The binder covers a stretch of a Thermoplasmata peptidase where an exposed strand runs beside a histidine-bearing helix, flanked by loops that offer both hydrophobic and polar side chains. It is a 78-residue minibinder that lays its first strand along the target's strand and rests a helix against those loops.

Target sequence: MKNSSSKLFSIEIFYHQVNEEVVQVVENALTNEYSDVLNVIVGGELALPGGTYDPSRRQYNAEGLLRYLLSRRNVDIMLWVVGEDLYVPGMNFVFGYAMYYKGAVLSIYRLPSWELMGKEAVHEVGHVLGLKHCRNRCVMRFSNTLWEAKMKPSHLCMSCKRKIKSLKGC

Starting binder: MREDVALSGVGGYRNAQGLRLFVRDDELVLERDGRRAAYPAEDPDEAIEALFAIGEFMEENPDLSFDEIVEAIEEYFE

Here is the predicted structure of the unmutated complex.
């Protein structure tokens, strides 16, 4: 299929309990990595639905948050960056939870630096664009700990970049 | 694990008995008090899928022993 548009997917980004410096870091990181495939739309503040909170954990259910986010979908894909801690059943916590080709929720609650917040945003959006975890030196490497997240690159490897560029050809 | 989703940056699973389940170097690892069992996966997503499935199983069955969880992991990878 050939289309002269070099069509960009629109990603709408929502925030909750995230200061303006972090918003800028996230948006810059996404633009720097994905400008060939994404057009970023600022969605603004989106408060967390109370029904997803588990008081015994003091955490929000990431599956429920993603479902809520996607119920509001107006564009190709979505990202929700939140300042609260997240879980899914069977895990003590997660940084993020993504549905391929639809959207993701990312928590910055456990991320101690702006660099990590930008890096993990690139990672989550990589999943939304269809990338699985990668064995190369790549931002898509799985991180079990903050140390592992700090040590991985902030950018896609060439294999993952090639996969993302194939989306433009559609 | 839901086929159309991915997890990022998970803390693994630790129960009240001190059993810990996590992924490292594309292996699913079960540990307790220095005892360790490790199960290589074919790729990182398989290891994470196993972590999610076994972690949920451990959460639903909080009294399982190390050896009982090893049996569940072995069944998962067959």
């Amino acid at each position: 299929m050939k289309n002269s548009s070099s069509k960009l997917f629109s990603i709408e980004i929502f925030y909750h309990q995230v200061n303006e410096e972090v918003v800028q870091v996230v948006e810059n990181a996404l633009t720097n990595e994905y400008s060939d495939v994404l057009n970023v739309i600022v969605g603004g503040e989106l408060a967390l639905p109370g029904g997803t909170y588990d008081p015994s954990r003091r955490q929000y259910n990431a599956e429920g948050l993603l479902r809520y986010l996607l119920s509001r979908r107006n564009v190709d894909i979505m990202l929700w960056v939140v300042g609260e801690d997240l879980y899914v059943p069977g895990m003590n916590f997660v940084f993020g939870y993504a549905m391929y080709y639809k959207g993701a929720v990312l928590s910055i609650y456990r991320l101690p630096s702006w660099e990590l917040m930008g890096k993990e945003a690139v990672h989550e959006v990589g999943h939304v664009l269809g990338l699985k975890h990668c064995r190369n030196r790549c931002v898509m490497r799985f991180s079990n700990t903050l140390w592992e997240a700090k040590m991985k690159p902030s950018h896609l490897c060439m294999s993952c970049k090639r996969k993302i560029k194939s989306l433009k050809g559609c | 694990m839901r086929e159309d989703v991915a997890l990022s940056g998970v803390g693994g699973y630790r129960n009240a008995q001190g059993l810990r389940l996590f992924v490292r170097d594309d292996e699913l690892v079960l540990e307790r008090d220095g005892r360790r069992a490790a199960y290589p996966a074919e790729d990182p997503d398989e290891a994470i899928e196993a972590l999610f499935a076994i972690g949920e199983f451990m959460e639903e069955n909080p009294d399982l022993s190390f050896d009982e969880i090893v049996e569940a992991i072995e069944e998962y990878f067959e």

All the structures and outcomes here are computed predictions, untested by experiment. Each variant makes one or more swaps in the binder and is compared with the parent sequence, the best design up to that point.

What does D43W do to the predicted strength of the complex? It weakens it. The binder's loop residue D43 only grazes the target's R135, and with tryptophan there the binder cannot be placed reliably. Losing a negative charge near the arginine, or adding bulk, may be responsible.

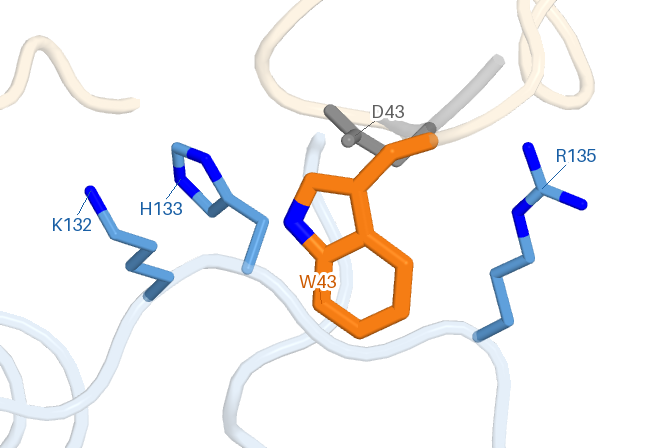
D43W near the target's K132, H133 and R135, with the old side chain in gray, the new one in orange and target residues in blue. In every panel, a dashed line is a polar contact in that particular model; the text goes by what most predictions agree on, which may be fewer bonds.

Is the binder predicted to bind better with Y13W? No, about the same. In the second strand, tyrosine lies against the target's G90, and the larger tryptophan also reaches M91. Meanwhile, a backbone hydrogen bond to the target's N92 shifts from binder R14 to G12. The parent sequence stays.

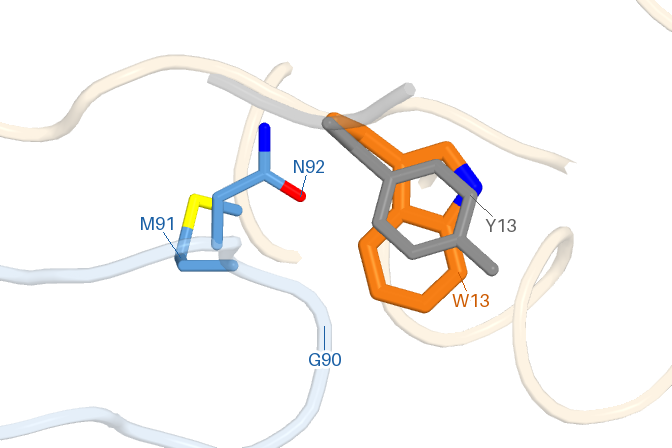
Y13W beside the target's G90, M91 and N92.

Is the R2W variant worth pursuing for binding? No, it is predicted to bind worse. R2, in the binder's opening loop, forms a salt bridge with the target's E63. Tryptophan cannot supply that charge, which may be why the variant has no dependable docked position.

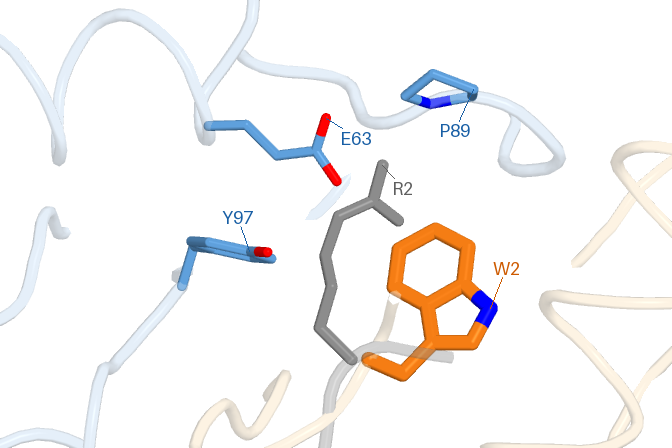
R2W with the target's E63, P89 and Y97.

Does G12Y weaken the modelled interaction? No, it is essentially unaffected. This binder loop position hydrogen-bonds to the target's N92 backbone to backbone, which tyrosine does as well as glycine. The ring finds no partner of its own, and the swap is dropped.

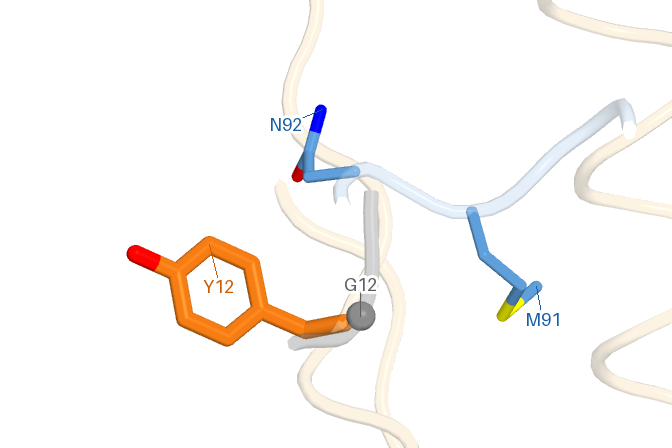
G12Y next to the target's M91 and N92.

Is predicted binding worse or better with D45N? Neither. On the binder's first helix, asparagine still touches the target's K132 and H133 and bonds to the H133 backbone, though it loses aspartate's hydrogen bond to the histidine side chain. That bond and the negative charge seem dispensable, but the parent sequence gains nothing and keeps D45.

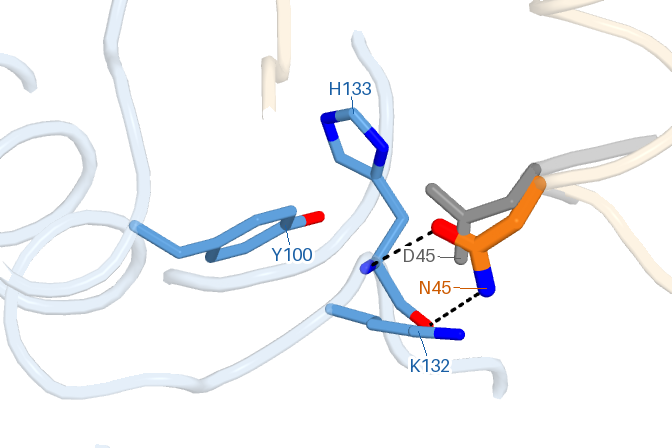
D45N with the target's Y100, K132 and H133.

Does R2N+S8F make this a better binder? No, a worse one by prediction, with no reliable placement on the target. Asparagine gives up the charge that pairs with the target's E63. In the binder's first strand, phenylalanine replaces a small serine that hydrogen-bonds to the target's H123 and E124, and could crowd that polar site. Either swap, or both, could be responsible.

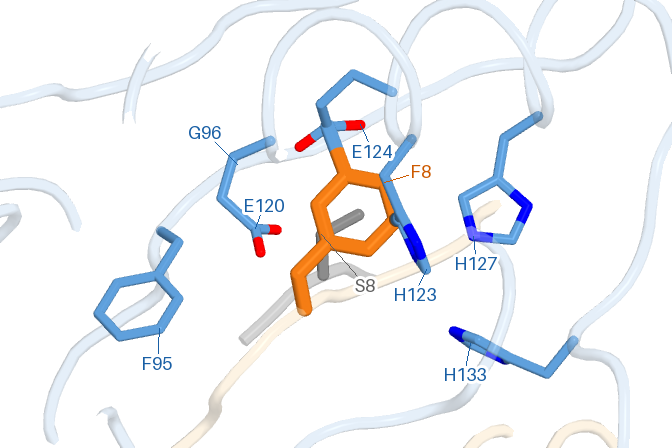
S8F among the target's F95, G96, H123, E124, H127 and H133.

What does D26E+D43Q do to the computed strength of the complex? It weakens it, leaving the binding arrangement uncertain. Both binder loop positions lie by the target's R135, with D26 forming a salt bridge. Lengthening one acid and neutralizing the other may spoil the fit around this arginine, though their effects cannot be separated.

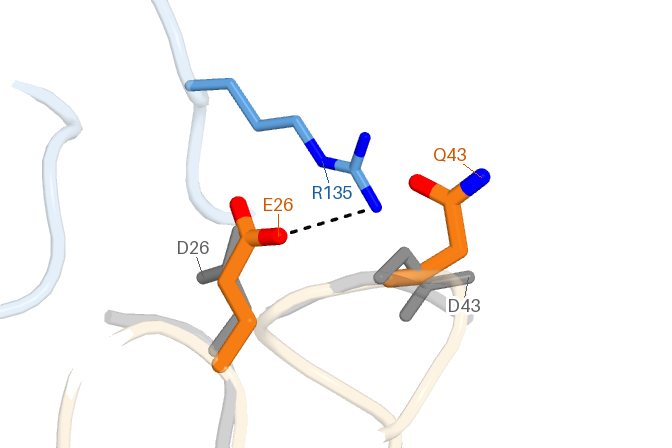
D26E+D43Q by the target's R135.

Should the binder bind better with L7T? No, the prediction is about the same. In the first strand, the smaller threonine keeps leucine's contact with the target's Y97 but loses V94. New backbone hydrogen bonds, from T7 to the target's H127 and from binder V10 to the target's S143, may compensate. The parent sequence keeps leucine.

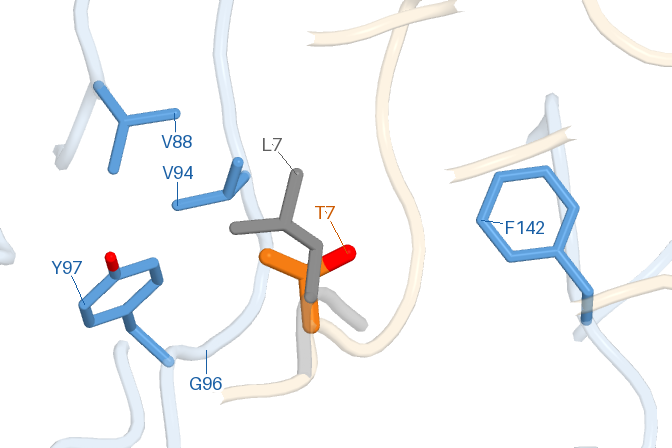
L7T with the target's V88, V94, G96, Y97 and F142.

Is the E59I variant worth pursuing? No, it is expected to bind worse. E59, on the binder's first helix, forms a salt bridge with the target's R57 and a hydrogen bond to the G90 backbone. Isoleucine yields no trustworthy model of the complex, perhaps because a purely hydrophobic side chain suits this polar spot poorly.

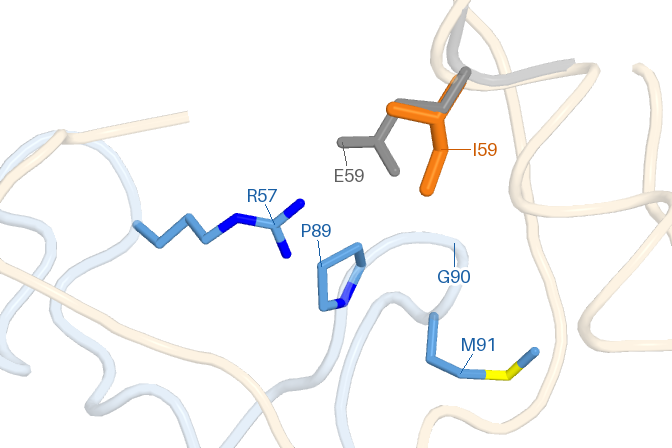
E59I, overlaid on the parent sequence's pose, near the target's R57, P89, G90 and M91.

Does R14T weaken the predicted interaction? No, it tightens. In the binder's second strand, arginine bonds to the target's N92 only through its backbone. Threonine keeps that link and adds a side-chain hydrogen bond, suggesting that a short hydroxyl-bearing residue is better placed to meet the asparagine. This variant becomes the parent sequence.

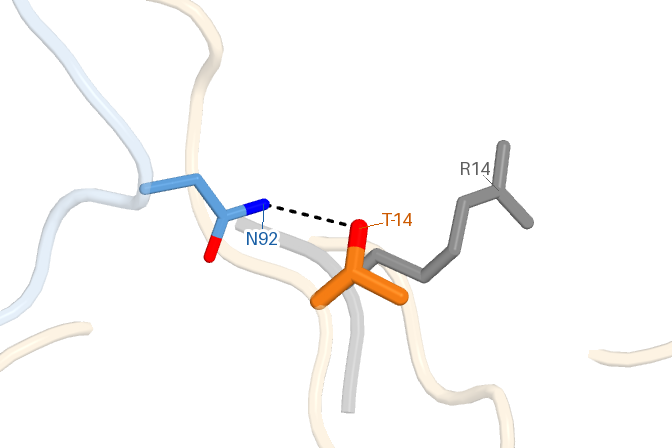
R14T beside the target's N92.

Is modelled binding worse or better with P44V+E56V? Better. Both swaps lie in the binder's first helix. V44 keeps proline's contact with the target's H133 and trades R135 for F142, while V56 settles against the target's P89, which glutamate hardly reached. Each valine meets a nonpolar ring, a plausible benefit, but neither can be credited alone. Both are carried forward.

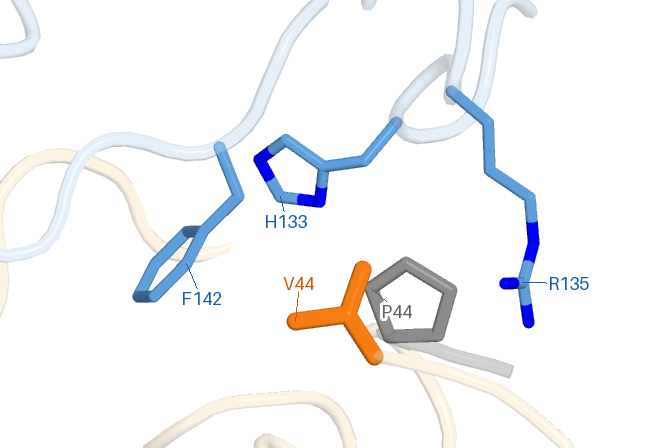
P44V with the target's H133, R135 and F142.

Does D63R make this a better binder? Yes, by prediction it does. Neither residue at this binder loop position keeps a steady contact with the target, so direct contacts don't explain the gain. Elsewhere, binder G11 gains a hydrogen bond to the target's N92, and T14's side-chain bond to it, which comes and goes between models, returns. R63 joins the parent sequence.

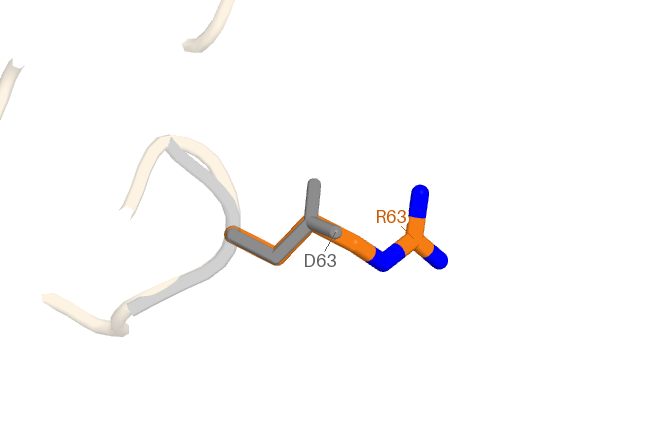
D63R, with no target residue close enough to be drawn.

What does D25L do to the predicted strength of the complex? It weakens it greatly. In the parent sequence, the binder's loop residue D25 hydrogen-bonds to the target's N144 through both backbone and side chain. Leucine makes no lasting contact, and the bonds to the target's N92 just gained by G11 and T14 disappear too. A new backbone bond from binder V23 to N144 does not make up for this, suggesting that the aspartate anchors its loop.

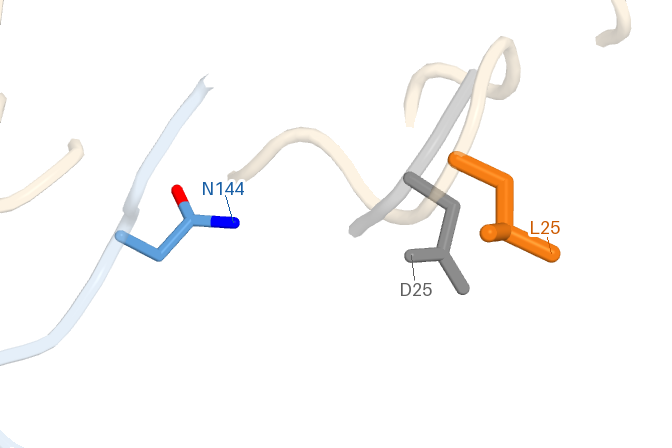
D25L next to the target's N144.

Is the binder expected to bind better with F52W? Yes, better. From the binder's first helix, phenylalanine rests on the target's V88 and M91. Tryptophan keeps both, extends to Y97 and donates a hydrogen bond to the P89 backbone, so its larger ring and polar NH probably both help. Binder R2 also regains its salt bridge to the target's E63, which had lapsed. W52 enters the parent sequence.

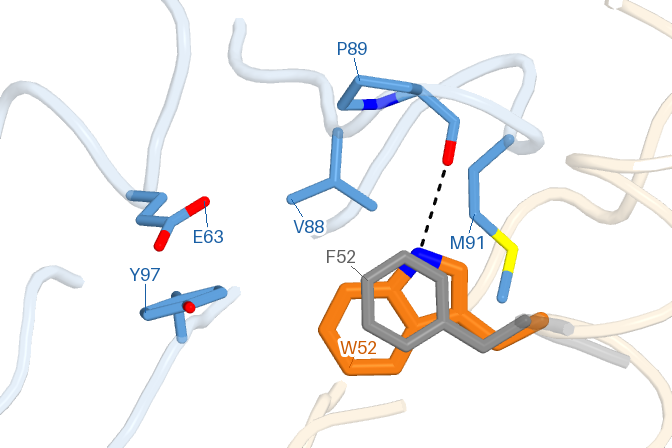
F52W among the target's E63, V88, P89, M91 and Y97.

Is the E59T variant worth pursuing? Not for binding, which is predicted to be unchanged. The shorter threonine loses the salt bridge to the target's R57 and the hydrogen bond to G90, which it merely brushes. Neither bond appears essential in this parent sequence, which nonetheless keeps E59.

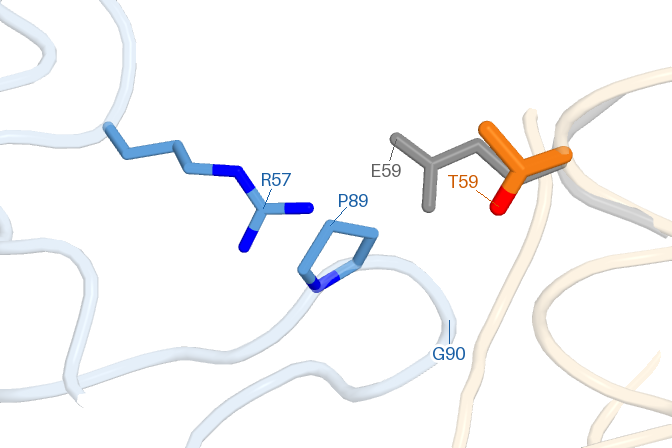
E59T near the target's R57, P89 and G90.

Does E59Q weaken the computed interaction? No, it is essentially unaffected, and the swap is not kept. Glutamine loses the salt bridge to the target's R57, retains the bond to G90 and leans against P89. Polarity may matter more than charge here, although isoleucine was tried in an earlier parent sequence.

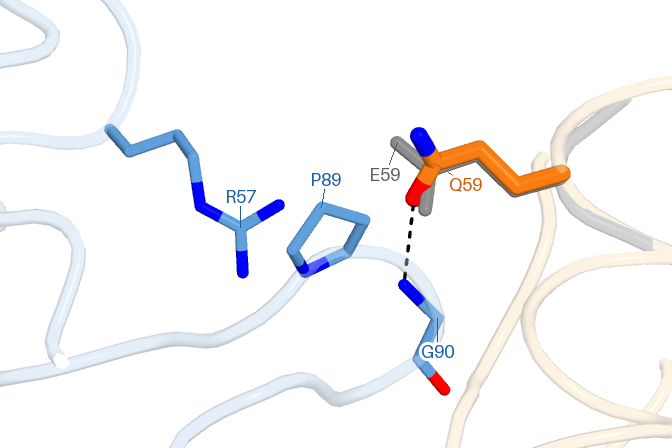
E59Q near the target's R57, P89 and G90.

The best design carries R14T+P44V+F52W+E56V+D63R. It is predicted to bind far better than the starting binder, and its interface is modelled with confidence.

Final binder: MREDVALSGVGGYTNAQGLRLFVRDDELVLERDGRRAAYPAEDVDEAIEALWAIGVFMEENPRLSFDEIVEAIEEYFE

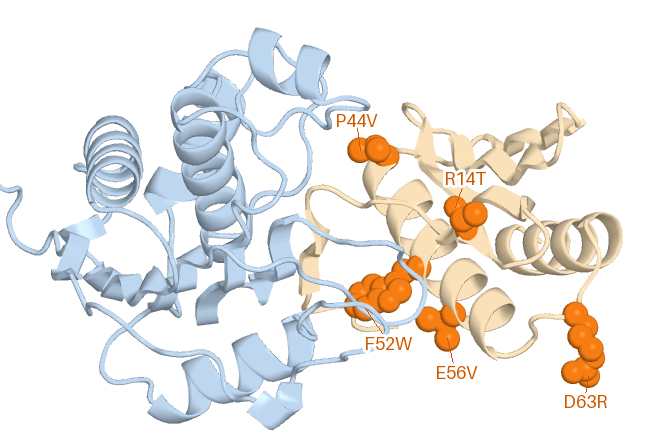
The whole final complex, with the target in pale blue, the binder in pale orange and the side chains that differ from the start as orange spheres.

The predictions favor a binder whose backbone, from positions 4 to 12, pairs with the target's stretch from N92 to Y100, with a small serine at 8 reaching the target's E124. Around this they favor short polar side chains facing the target's asparagines: threonine at 14 for N92 and aspartate at 25 for N144. On the binder's helix, they prefer tryptophan at 52 against the target's V88, M91 and Y97, and valines at 44 and 56, tested only together, against F142 and P89. Arginine at 63 helps for reasons that remain unclear.

They also favor keeping arginine at binder position 2 for the target's E63, the aspartates at 26 and 43 near R135, and a polar residue at 59. Larger rings at 12 and 13 bring no predicted benefit. The swaps to avoid put hydrophobic side chains at the polar positions 2, 43, 59 and, above all, 25.